# Reshaping a minibinder against a CarD-like domain

A phenylalanine sits near the end of one strand in the CarD-like/TRCF domain from Clostridia, offering its ring to any protein that docks alongside. This domain was the target for an 86-residue minibinder. All structures and outcomes here were predicted, and none came from a binding measurement.

Target sequence: MFSINDTVLYGANGVCRITDICQKEFSGVIKDYYILTPLSNETMTIFVPVNNKLLTNRIKRILSKGEICDLITTASSKPINWIIDDNERKEHYRTILSSGNRLEILNMIRELYIHKQEQLKNGKKMHLSDEQLMKEAERLLYSEFSLVLNIRADEVPKFISSRIN

Starting binder: MTLKEKIREIVKGYNAKVEEIAVELTEEEEEELLSLIKEIVKKRYSDFEIHQKFVKALFKFAAEHDMAVVIQKPKGKNIPPSLSIQ

That ring belonged to the target's Phe26. At the start, the binder's third helix lay over it and the neighboring Ser27 and Val29. A loop then passed the target's Lys31 and Asn52, and a binder strand paired with the target's backbone from Phe47 to Thr43. Each mutant was compared with the parent sequence, meaning the best design up to that point.

1. The first mutant modeled was Phe59Leu with Gln72Glu, and it appeared to enhance binding greatly. On the binder's helix, Leu59 kept the contact with the target's Phe26. On its strand, Glu72 still hydrogen-bonded to Asn41 and touched Met44, but now leaned against Thr43 without a hydrogen bond. Elsewhere, the binder's Lys56 and Ala63 gained backbone hydrogen bonds to Ser27 and Lys31, and Val69 took over from Ala63 against Phe26. A smaller residue at 59 may have let the helix settle, though neither replacement was isolated. This mutant became the parent sequence.

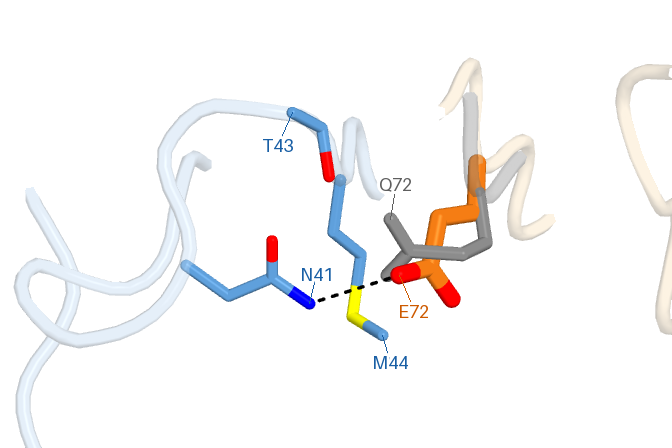
Gln72Glu beside the target's Asn41, Thr43 and Met44, with the old side chain in gray, the new one in orange and target residues in blue. Each close-up shows one of several predicted models, with close polar atoms joined by dashes; the text follows the consensus of the predictions, so the two can differ.

2. Taken as a pair, Glu64Arg and Glu72Arg appeared roughly binding-neutral in the prediction. The helix residue 64 went from resting on the target's Val29 to grazing it and Lys31. Arg72 kept Met44 but gave up Asn41 and Thr43. Unless the two charge reversals offset each other, neither glutamate was essential. The parent sequence stayed.

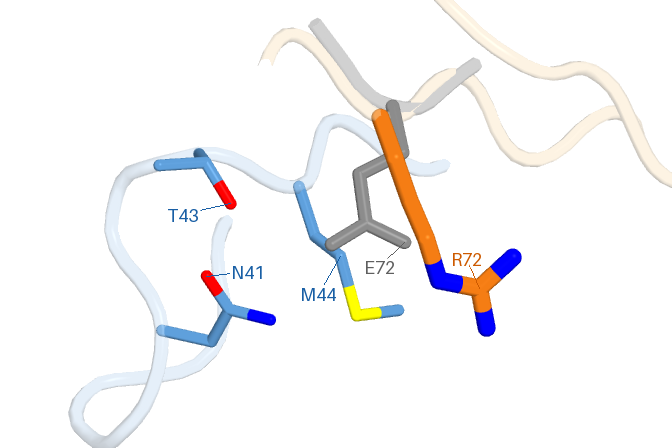
Glu72Arg with the target's Asn41, Thr43 and Met44.

3. Against the target, Ala68Phe with Val70Ala made for a much worse predicted binder. Both sat on the binder's strand. Ala68 had only skimmed a largely hydrophobic patch, whereas Phe68 pressed against the target's Ile46, Val48 and Leu55. Ala70 lost the valine's hold on Met44 and Ile46, and the binder's Val69 parted from Phe26 and the Phe47 side chain. The added bulk may have displaced the strand just as trimming the valine loosened it.

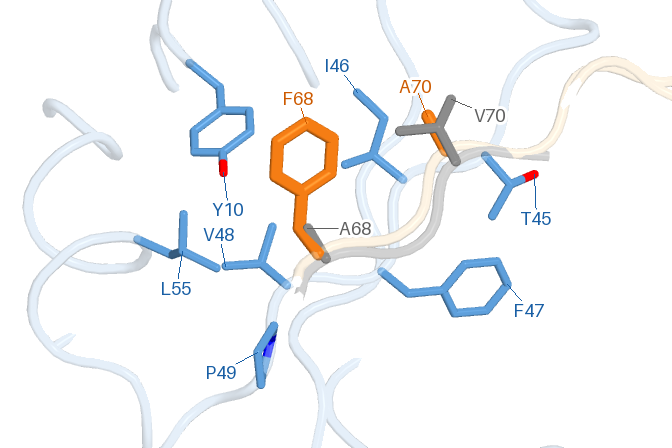
Ala68Phe and Val70Ala among the target's Tyr10, Ile46, Val48 and Leu55.

4. Lys56Arg with Leu59Met versus the parent sequence gave the parent a large advantage in predicted binding. Arg56 only brushed the target's Ser27, where the lysine had made a backbone hydrogen bond. Met59 still met Phe26, but the binder's Ala63 returned to that ring, losing its bond to Lys31, and Val69 left it. The helix seemed to have slipped back toward its starting arrangement.

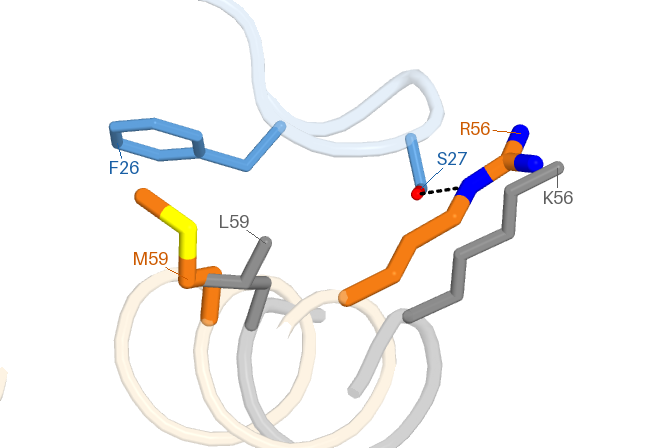
Leu59Met and Lys56Arg next to the target's Phe26 and Ser27.

5. Asp66Met with Ala68Leu sharply weakened predicted binding. In the binder's loop, Met66 kept the backbone hydrogen bond to the target's Asn52 and touched Lys31, Pro49 and Asn51, but it could not form the aspartate's salt bridge with Lys31. Leu68 reached Tyr10, Ile46 and Val48. The new nonpolar contacts apparently did not pay for the lost charge pair, crowding at 68, or both.

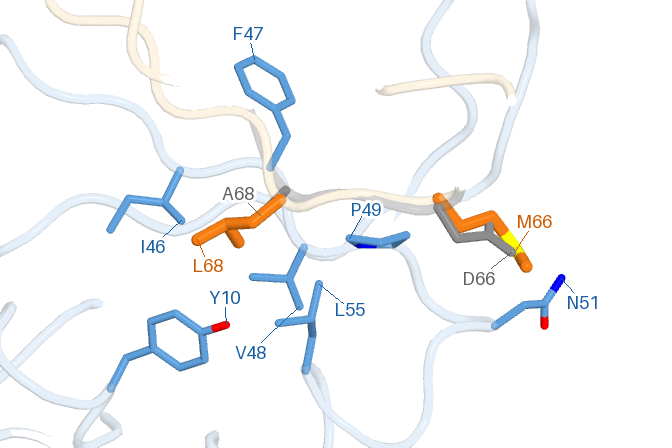
Asp66Met and Ala68Leu near the target's Tyr10, Ile46, Val48, Pro49 and Asn51.

6. Glu64Lys was tried with Lys73Pro, and binding dropped, per the model. Lys64 made only glancing contact with the target's Val29. Just past the binder's strand, Pro73 lay against Thr43 but lost the lysine's backbone hydrogen bond to it. Proline has no amide hydrogen and restricts the backbone, so it may have frayed the end of the strand pairing.

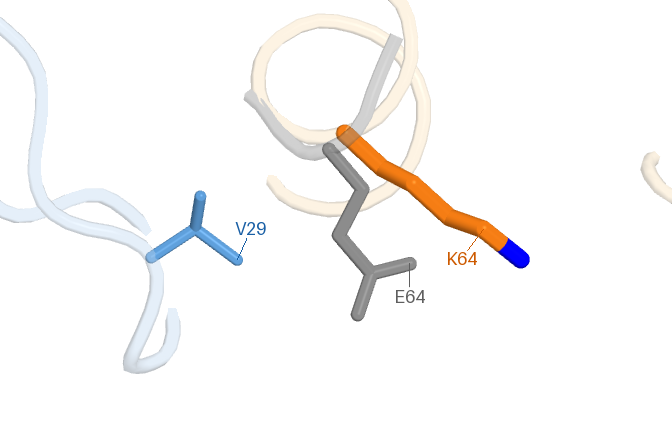
Glu64Lys beside the target's Val29.

7. Modeled next was Leu59Val with Ala68Lys, which appeared to impair binding severely. The prediction found no reliable placement for the binder, so there were no new contacts to read. Valine is shorter than leucine and less suited to a helix, while lysine brought a charge toward the target's hydrophobic patch. Either could have been responsible.

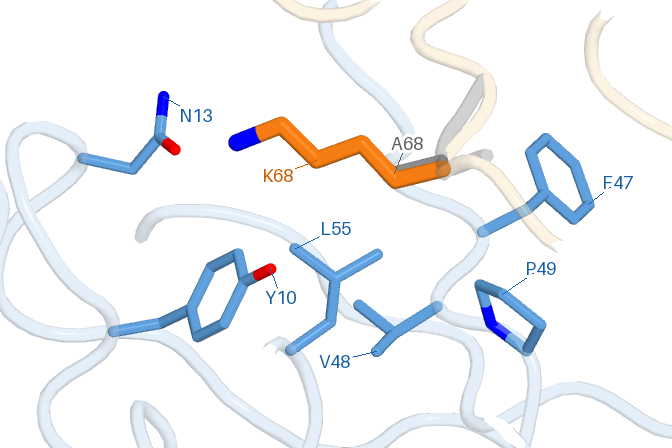
Ala68Lys with the target's Tyr10, Phe47, Val48, Pro49 and Leu55.

8. Taken together, Val69Ala and Ile71Ala appeared to disfavor binding strongly in the model. Both strand positions kept their backbone hydrogen bonds, to the target's Phe47 and Thr45 respectively. However, both lost their side-chain contact with Phe47, and position 69 also lost Phe26. Strand pairing alone was evidently not enough without branched hydrophobic side chains covering those rings.

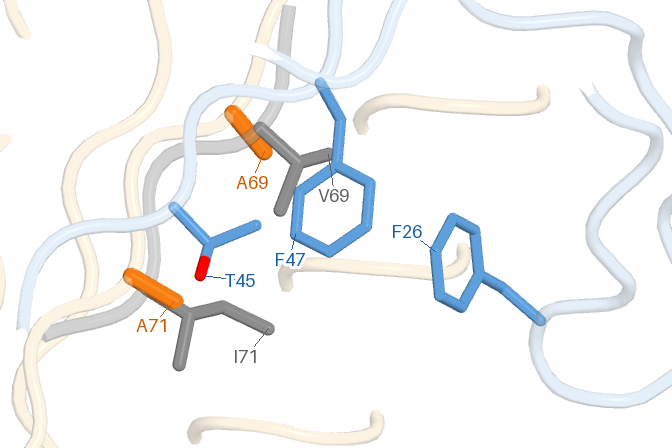
Val69Ala and Ile71Ala facing the target's Phe26, Thr45 and Phe47.

9. Leu59Phe with Lys60Met made for a far poorer predicted binder against this target. The restored phenylalanine touched both Phe26 and Phe47 on the target, while Met60 only skimmed Ser27, where the lysine had rested. The binder's Lys56 lost its bond to Ser27, and Ala63 left Val29. This fitted the idea that a ring at 59 propped the helix away, although Met60 could have contributed.

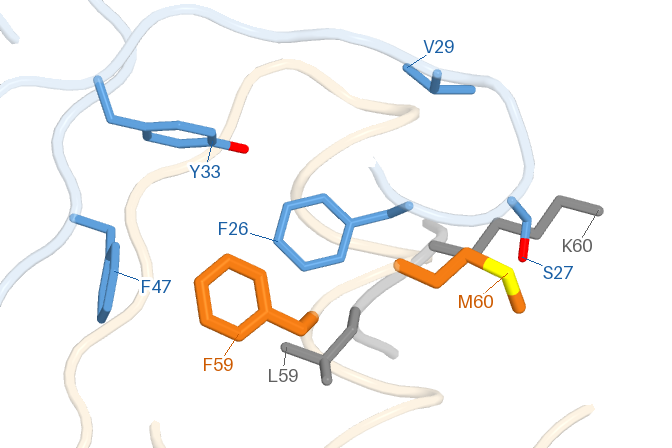
Leu59Phe and Lys60Met near the target's Phe26, Ser27, Val29 and Phe47.

10. Between Val70Ile with Lys73Thr and the parent sequence, the advantage in predicted binding went to the parent. Ile70 touched the target's Met44 and Ile46 as the valine had, and Thr73 kept the backbone bond to Thr43. These local contacts did not explain the decline. Farther off, the binder's Ala63 lost its bond to Lys31 and Val69 left Phe26, suggesting a small shift in docking.

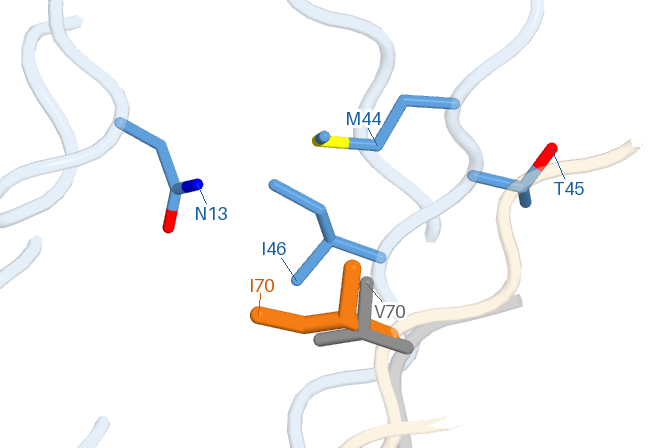
Val70Ile against the target's Met44, Thr45 and Ile46.

11. Asp66Glu with Ala68Trp greatly weakened modeled binding. No trustworthy arrangement of the complex emerged. Glutamate preserved the charge that had paired with the target's Lys31, though on a longer side chain. Tryptophan was the more drastic replacement and may simply not have fitted where alanine had, but the two were not separated.

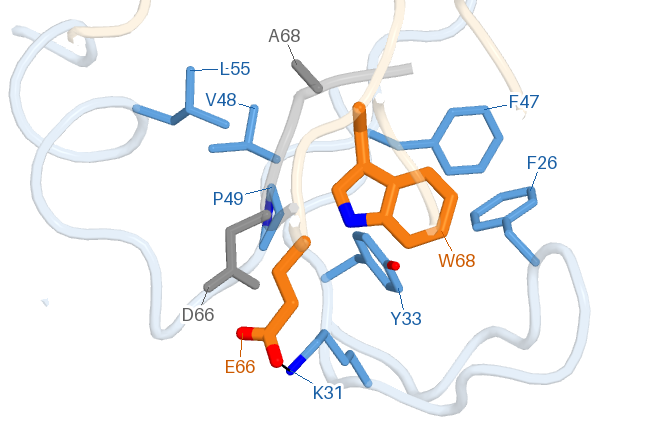
Ala68Trp and Asp66Glu with the target's Lys31, Tyr33, Phe47, Pro49 and Leu55.

12. Leu59Ala and Lys73Leu were tried next, and binding fell steeply, per the model. Ala59 still touched the target's Phe26, and Leu73 retained the backbone bond to Thr43. The binder's Ala63 and Asp66, however, both loosened their contact with Lys31. A methyl group probably covered too little of Phe26, though the loss of Lys73 may also have counted.

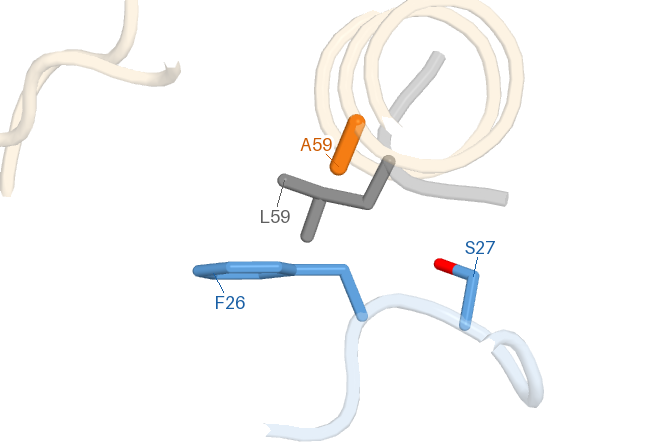
Leu59Ala beside the target's Phe26 and Ser27.

13. This time the model was of Ala57Ile with Lys60Tyr, which appeared to enhance binding. On the binder's helix, Tyr60 lay against the target's Val29, whereas the lysine had met Ser27. Position 57 had no lasting target contact before or after. The binder's Asp66 also shifted to rest on Pro49. An aromatic ring plausibly suited the nonpolar valine, while any effect of Ile57 was probably indirect. This mutant became the new parent sequence.

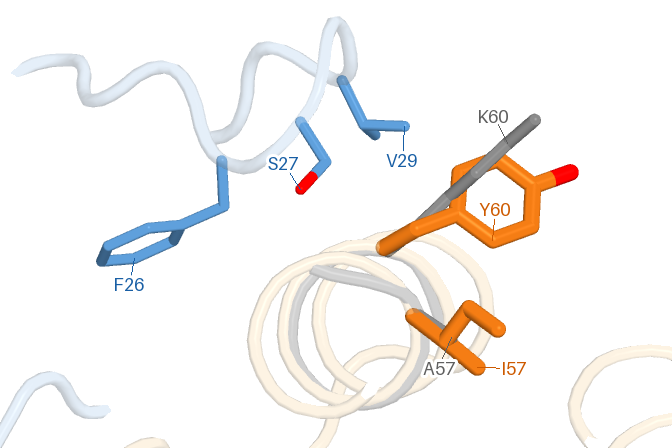
Lys60Tyr and Ala57Ile near the target's Phe26, Ser27 and Val29.

14. As a pair, Tyr60Lys and Met67Glu appeared to disfavor binding heavily in the prediction. Lys60 swung from the target's Val29 back to Ser27. In the binder's loop, Glu67 put a charge where methionine had lightly touched Phe47, Pro49 and Leu55. The binder's Val69 also lost its side-chain contacts with both phenylalanines. The fall was larger than the preceding gain, hinting that the glutamate added a cost beyond the loss of tyrosine.

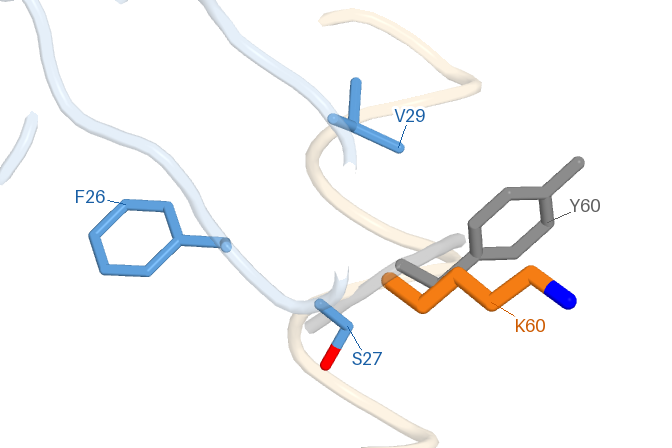
Tyr60Lys with the target's Phe26, Ser27 and Val29.

15. Against the target, Leu59Ile with Lys73Ala made for a much weaker predicted binder. Ile59 still met the target's Phe26, and Ala73 kept the backbone bond to Thr43. Yet the binder's Lys56 lost its bond to Ser27, Val69 left Phe26, and Lys75 left Thr43. Isoleucine matches leucine in size but branches nearer the backbone, so shape may have mattered, as may the missing lysine.

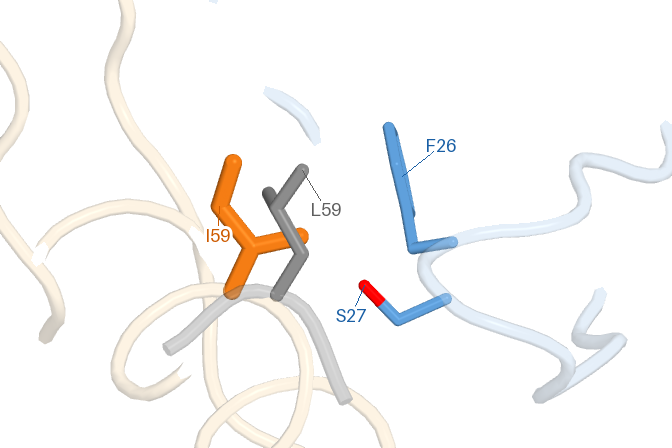
Leu59Ile next to the target's Phe26 and Ser27.

The best design overall was mutant 13, carrying Ala57Ile, Phe59Leu, Lys60Tyr and Gln72Glu. It was predicted to bind far better than the starting design, with a confidently modeled interface.

Final binder: MTLKEKIREIVKGYNAKVEEIAVELTEEEEEELLSLIKEIVKKRYSDFEIHQKFVKILLYFAAEHDMAVVIEKPKGKNIPPSLSIQ

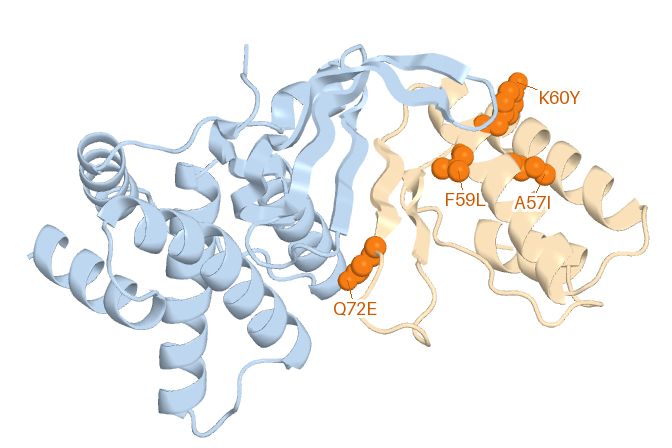
The final complex, with the target in pale blue, the binder in pale orange and the side chains that differ from the start as orange spheres.

What did this target want? Replacements always came in pairs, so each preference remains an inference. The predictions favored a binder strand hydrogen-bonded to the target's Phe47, Thr45 and Thr43 through positions 69, 71 and 73, and lined with branched hydrophobic side chains. Val69 and Ile71 covered Phe47, Val69 also reached Phe26, and Val70 met Met44 and Ile46.

On the binder's helix, they favored leucine at 59 against Phe26 and tyrosine at 60 against Val29, with Lys56 and Ala63 making backbone bonds to Ser27 and Lys31. In the loop, they favored Asp66 for its salt bridge to Lys31. Glu72 hydrogen-bonded to Asn41 and Thr43 in the final model, although positions 64 and 72 seemed comparatively tolerant.

The predictions argued against enlarging Ala68, trimming the strand's hydrophobic side chains, placing an acid at 67, or replacing Leu59. Every mutant that gave up Lys73 also fared worse, even with its backbone bond intact. A close fit with modest side chains was generally favored over extra bulk reaching for the target's hydrophobic patch.